The target was a protein from Lactobacillaceae containing an AraC family ligand-binding domain, and the sequence used may cover only one domain.

Target sequence: MQIQHENVQVMPGLPFKYYEHSPLTSINVAPHWHQGIELNCLTAGDTLKFVTDGKTAEYRPGDIWAVNRRSVHSASGIPNADWEEFGLIIDDDFLQAQLPESTNWQITLVGPQASKIAPTAYTDIRAHLIAIHDLLTQGATDLVRLSVLSHFL

Starting 64-residue minibinder: MSELIYDEKFNRYYPKGDFPKFPDLTDEEQKEVEKAKKEGNDEEARIILLSITFRKLLKLLKNQ

Folding the sequences together gives this model.
Amino acid sequence: MQIQHENVQVMPGLPFKYYEHSPLTSINVAPHWHQGIELNCLTAGDTLKFVTDGKTAEYRPGDIWAVNRRSVHSASGIPNADWEEFGLIIDDDFLQAQLPESTNWQITLVGPQASKIAPTAYTDIRAHLIAIHDLLTQGATDLVRLSVLSHFL
Amino acid sequence: MSELIYDEKFNRYYPKGDFPKFPDLTDEEQKEVEKAKKEGNDEEARIILLSITFRKLLKLLKNQ
């Protein structure tokens, strides 16, 4: 098994990389790792199998989950399930500068179990992730693209 | 359009003359942070701090 290192490139003017699964494709993410903490949100599809450091979890629409720094992770979902999934990878230098206590975090935000531990915070994280997604896909994406384009002009 | 400059510390570009700033914490958010740091439930505290972090990221995005 070949494990890839992702050198995360944050979006221009923002301290995170945003990604989303392309509609009409299966989810099949090979094992990889990166320095920054990753937050994921699944909004539509079937059951997603997600492996982190050799441990398998299953996520369903409505779930959010985190991937800790340098954790090897992979994902798979059945074809033709109309997947909607997105996430953020927070620039780690930014996170540590803004929140120094995060340096040694091991976050166990793993879907509904985290909702039982901190239900208000879990709901708030999901709402904020969805709001960030909405801004980036409906209007803020144009501002981000314009910022990148002005850099090359 | 703002000119972008490279920040070597964060390995990314910012608008010239500006760095991204987290929105200030409200009084209630400050209380949440203090409570989370003082409670014996380490996992709940981390989730709360992460929630505040995403609240701040959303505010940063809205200010772009």

The site was a largely hydrophobic surface of helices, strands and loops. The binder's second helix lay along it, with F54 against target L39, I90 and L129, and L61 against target L14, I132, L135 and L136. Binder E43 hydrogen-bonded to target T108, while binder R12 and K37 formed salt bridges with target D91 and E101.

All structures and effects on binding here are a prediction model's estimates, not measurements. Swaps refer to the binder, and each variant was compared with the parent sequence, the best design up to that point.

## Variant 1

The predicted outcome of K9F/A36P/D42E for engagement of the target was essentially no change. None of the original residues had a steady target contact. The pose shifted and the new loop phenylalanine reached target E6, with no evident benefit.

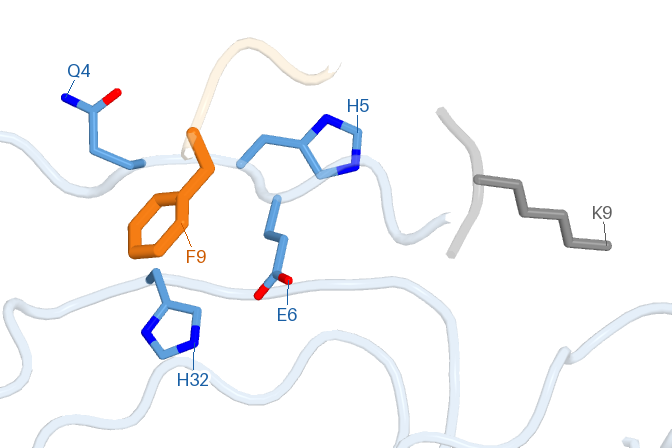
K9F near target E6 and H32, with the old binder laid onto the new pose, the old side chain gray, the new one orange and target residues blue. Dashes in these pictures mark polar contacts in a single prediction; the text counts only contacts that most of the models share.

## Variant 2

Following E44R, the binder was predicted to bind about as strongly as before. E44, on the second helix, had only grazed target I117 and A118. Arginine lay against I117 and hydrogen-bonded to its backbone, but such an exposed bond may gain little over bonding to water.

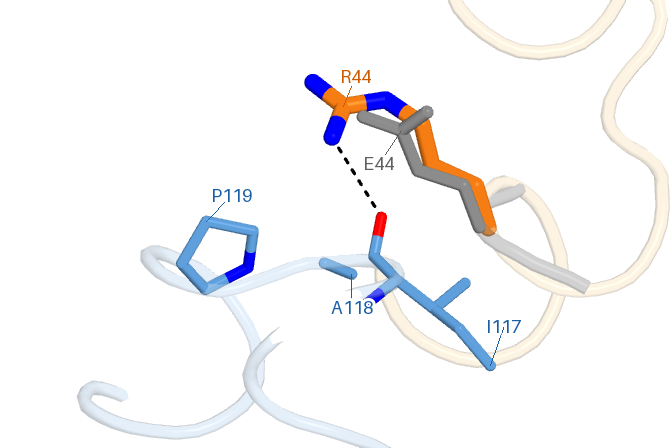
E44R beside target I117, A118 and P119.

## Variant 3

Carrying F10G/E43M/L61H, the binder formed a far weaker predicted interaction, with no reliable pose. Glycine removed the ring that had met target F94 and A97, methionine could not reproduce the hydrogen bonds to target T108, and histidine brought polarity to a hydrophobic patch. Any of these could have been responsible.

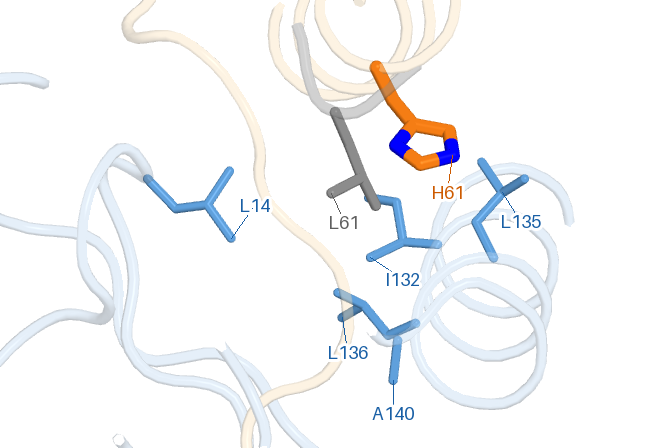
L61H among target L14, I132, L135 and L136.

## Variant 4

The computed outcome of K9H/E43Y/E44I was a large loss, and the model could not place the binder confidently. K9 and E44 had made little or no target contact, so suspicion fell on losing the E43 carboxylate at target T108, although that swap was not isolated.

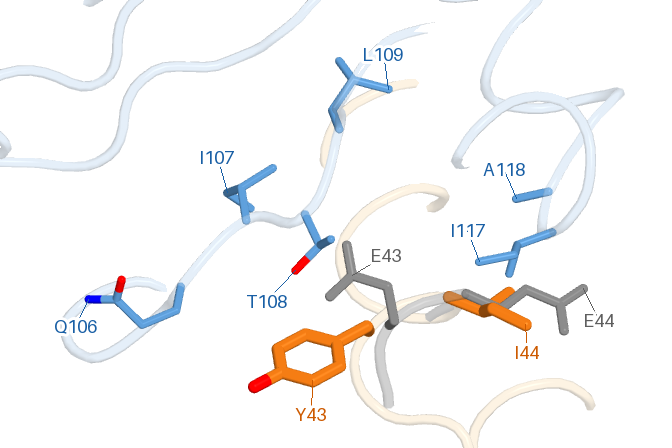
E43Y/E44I near target T108, I117 and A118.

## Variant 5

Following F22Y/R46I/L50V, predicted binding was weaker. The binder adopted a different pose, in which loop residue 22 left target Q98 and hydrogen-bonded to the backbone of target L14. I46 still met target W105, but V50 traded target W105 and I107 for F16 and I90. The shorter, branched helix residues may have fitted the original arrangement poorly.

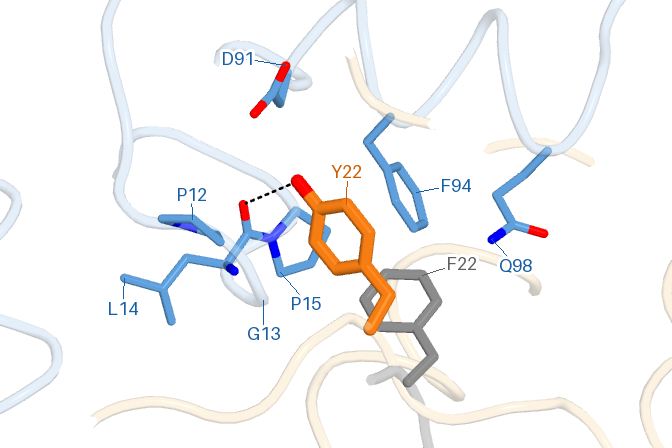
F22Y near target L14, P15 and F94, with the old binder laid onto the new pose.

## Variant 6

Carrying R55K, the binder formed a stronger modelled interaction than the parent sequence, and the swap was kept. Both side chains rested against target H128, while binder L58 lost its contact there. The slimmer lysine may have been easier to accommodate, but the contacts did not explain the gain.

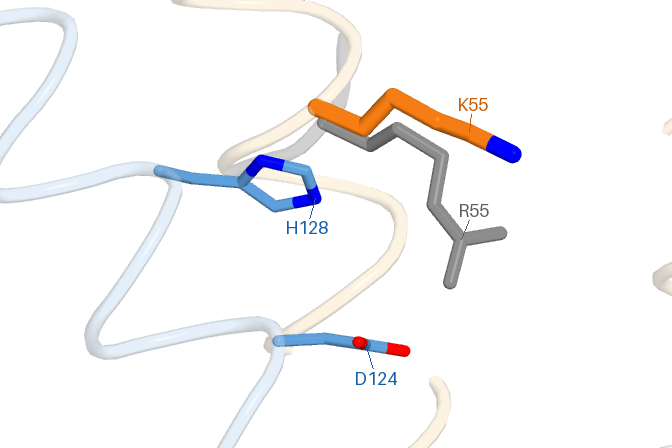
R55K beside target D124 and H128.

## Variant 7

The predicted outcome of A36P/K37R/T53I was an improvement, and all three swaps were carried forward. The pose shifted, but P36 stayed clear of the target and R37 preserved the first helix's salt bridge to target E101. I53, like threonine, only brushed target L95 and L99. A nonpolar side chain plausibly suited those leucines, though no single swap could be credited.

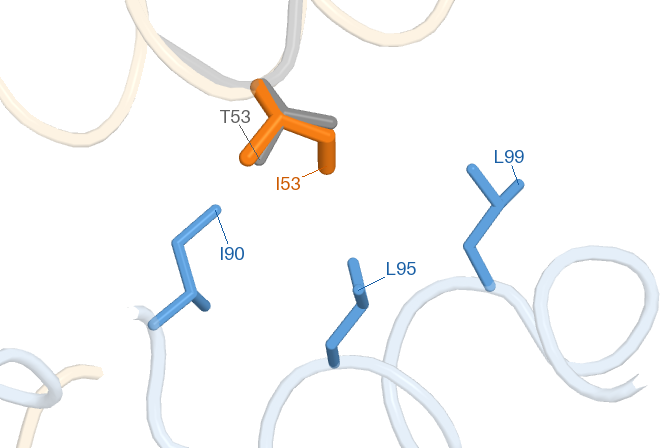
T53I near target I90, L95 and L99.

## Variant 8

Following E44Y/I48N/F54Y, the binder was expected to bind far more weakly. F54 had nestled among target L39, L88, I90, H128 and L129, whereas tyrosine, in a shifted pose, met only I132. Its hydroxyl may have been unwelcome in that mostly nonpolar pocket. Positions 44 and 48 also lost their lighter contacts with target A118 and A121.

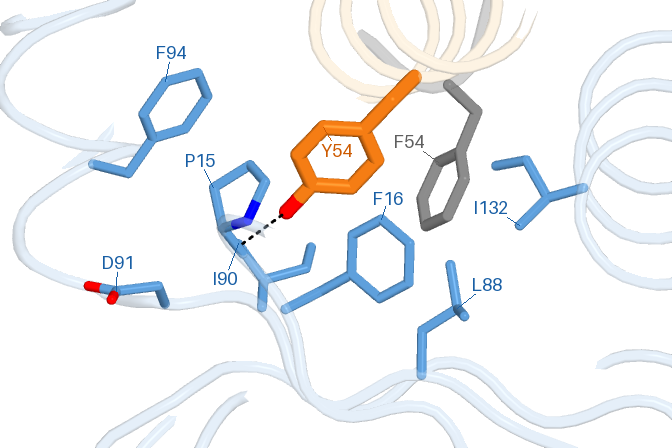
F54Y with target L88, I90 and I132.

## Variant 9

Carrying E44I alone, the binder formed a weaker predicted interaction. Glutamate had rested on target A118 in this parent sequence, but isoleucine barely reached I117 and A118 as the pose shifted. Together with the tolerated arginine, this suggested that a flexible, polar side chain suited this edge position.

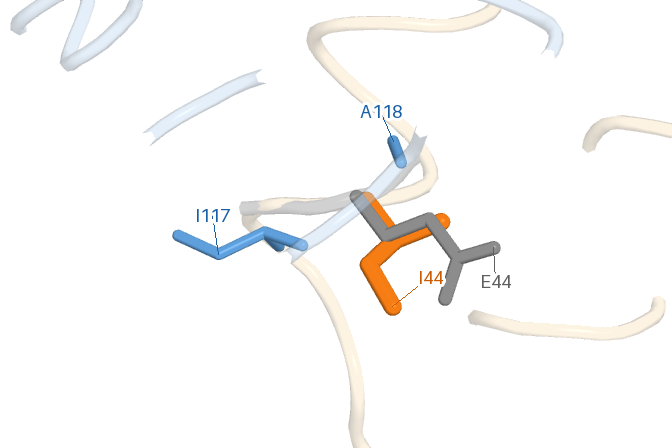
E44I beside target I117 and A118.

## Variant 10

The computed outcome of R12E/Y14P/L58M was a loss. Strand residues R12 and Y14 had no steady target contact in this parent sequence, and M58 retained leucine's contacts with target A131 and I132. The pose shifted, but the contacts offered no explanation. Proline may have disturbed the strand, or glutamate may have been repelled by target D91.

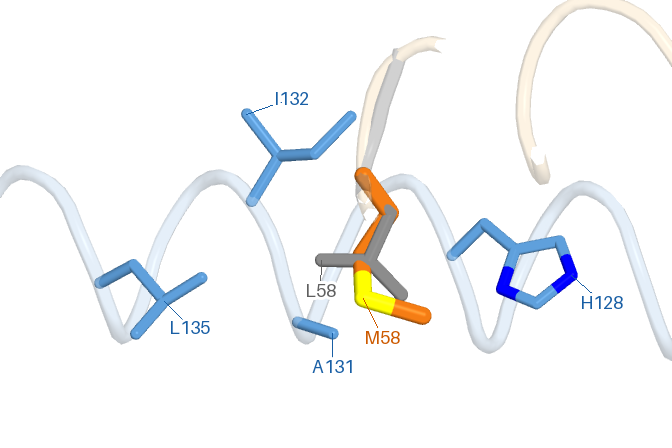
L58M near target H128, A131 and I132.

## Variant 11

Following R37Y/E44V/L57I, predicted binding was weaker. Tyrosine gave up the salt bridge to target E101, while V44 stayed on target A118. In the shifted pose, I57 added target F94 to its contacts with P15 and F16, and binder R46 hydrogen-bonded to the backbone of target Q106. These additions apparently did not offset the costs.

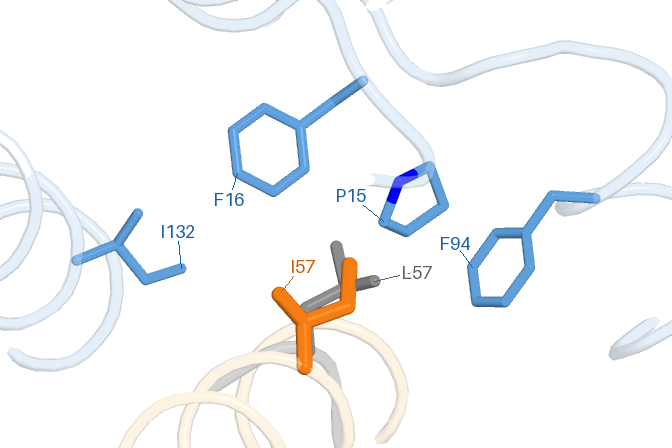
L57I among target P15, F16 and F94.

## Variant 12

Carrying R37Q, the binder formed a weaker modelled interaction than the parent sequence. Neutral glutamine made no steady contact where arginine had paired with target E101, and the pose shifted. The charge pair seemed to help position this binder.

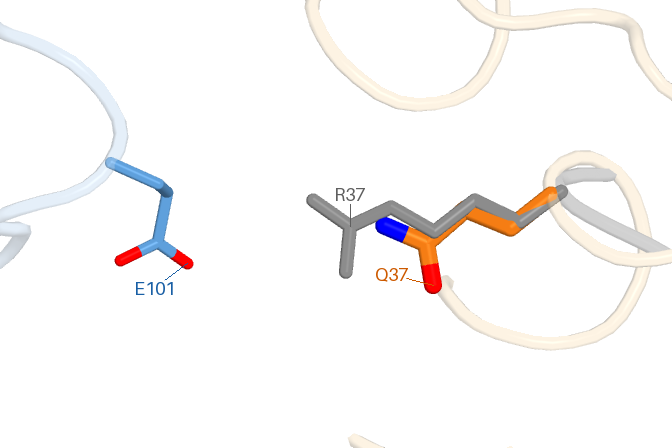
R37Q near target E101.

## Variant 13

The predicted outcome of D18I/F22D/D24A was an improvement, and this variant became the parent sequence. Neither original loop aspartate had held a steady target contact. After a shift in pose, I18 lay on target P15 and F94 and A24 on target Q98, while position 22 let go of F94 and Q98. Binder F10, P15 and F19 gained contacts with target D93, G13 and A97, respectively. The loop as a whole appeared to cover this patch better.

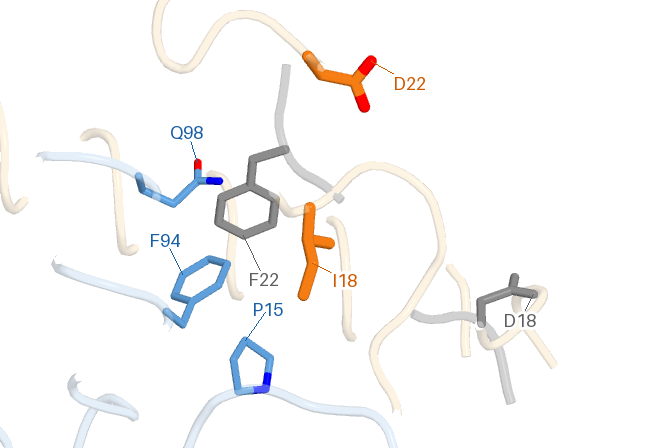
D18I/F22D near target P15, F94 and Q98, with the old binder laid onto the new pose.

## Variant 14

Following E43H/I48S/K56L, the binder was predicted to bind far more weakly, and no dependable pose emerged. E43 had hydrogen-bonded to the backbone of target T108, I48 had grazed target A121, and K56 had rested on target Q98. Replacing E43 again coincided with collapse, though again alongside other swaps.

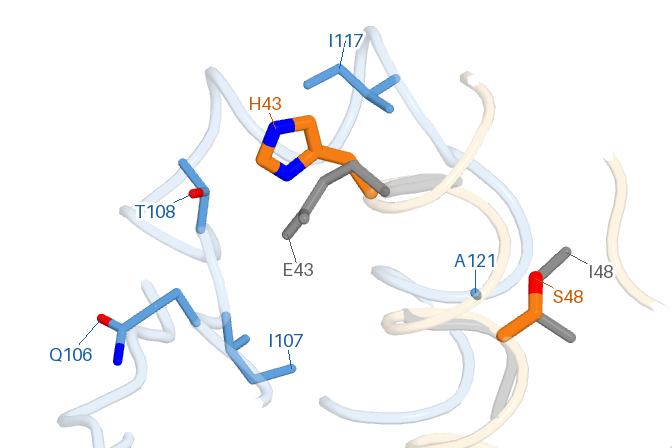
E43H/I48S near target T108, I117 and A121.

## Variant 15

Carrying R37Q, now in the newer parent sequence, the binder formed a predicted interaction that roughly matched that parent's. The salt bridge to target E101 disappeared, as did the contacts of binder I18 with target F94 and binder F19 with target A97. The remodelled loop may have made the charge pair less necessary.

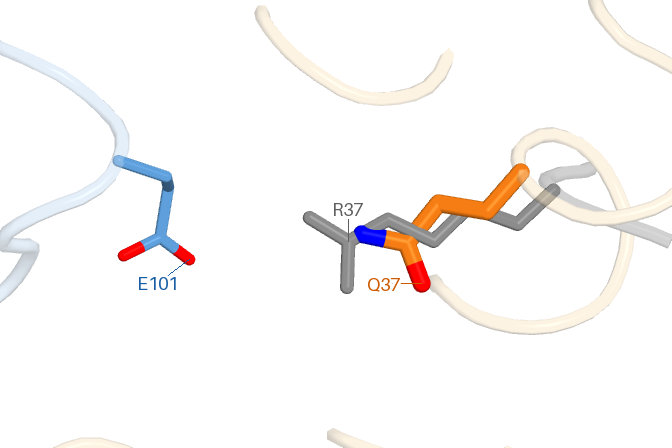
R37Q with target E101.

## Variant 16

The computed outcome of P20M/E44W/K55S was a large loss. Loop position 20 remained out of contact, but in a shifted pose W44 left target I117 and A118 for V148, and S55 left target H128 for F152 and L153. Binder F10, E43 and I47 also lost contacts. The bulky tryptophan or the short serine may have unseated the helix.

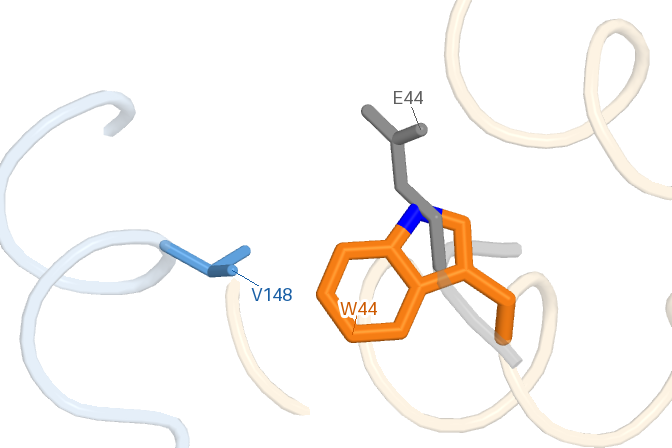
E44W beside target V148, with the old binder laid onto the new pose.

## The final design

Variant 13 was the best overall, combining R55K, A36P/K37R/T53I and D18I/F22D/D24A. Its interface was confidently modelled, and its predicted binding was far better than that of the starting design.

Final sequence: MSELIYDEKFNRYYPKGIFPKDPALTDEEQKEVEKPRKEGNDEEARIILLSIIFKKLLKLLKNQ

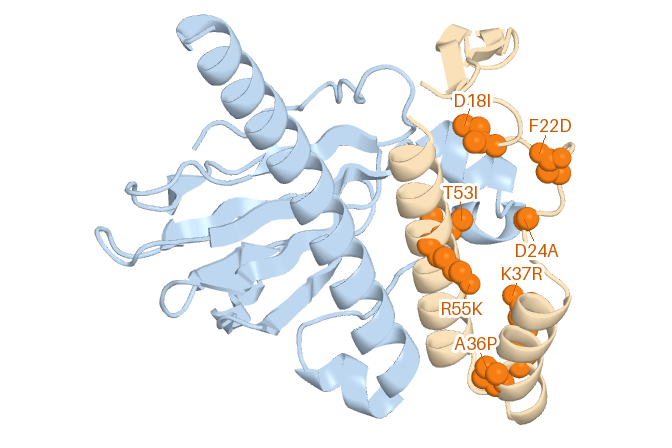
The final complex, with the target pale blue, the binder pale orange and side chains that differ from the start as orange spheres.

The predictions favored a binder helix with a hydrophobic face: phenylalanine at 54 for the pocket around target L39, L88 and I90, leucine at 61 for target L14, I132 and L135, and nonpolar residues at 47, 49, 50, 53, 57 and 58. They also favored nonpolar loop residues at 10, 18, 19 and 24 around target F94, A97 and Q98. Much of this evidence came from combined swaps.

Among polar positions, the predictions favored glutamate at 43 for the backbone of target T108, lysine at 55 beside target H128, and glutamate or arginine at 44. Arginine at 37 paired with target E101, though its value depended on the surrounding sequence. The changes to avoid, as modelled, were replacing E43, putting branched or aromatic hydrophobic residues at 44, and adding polar groups at 54 or 61.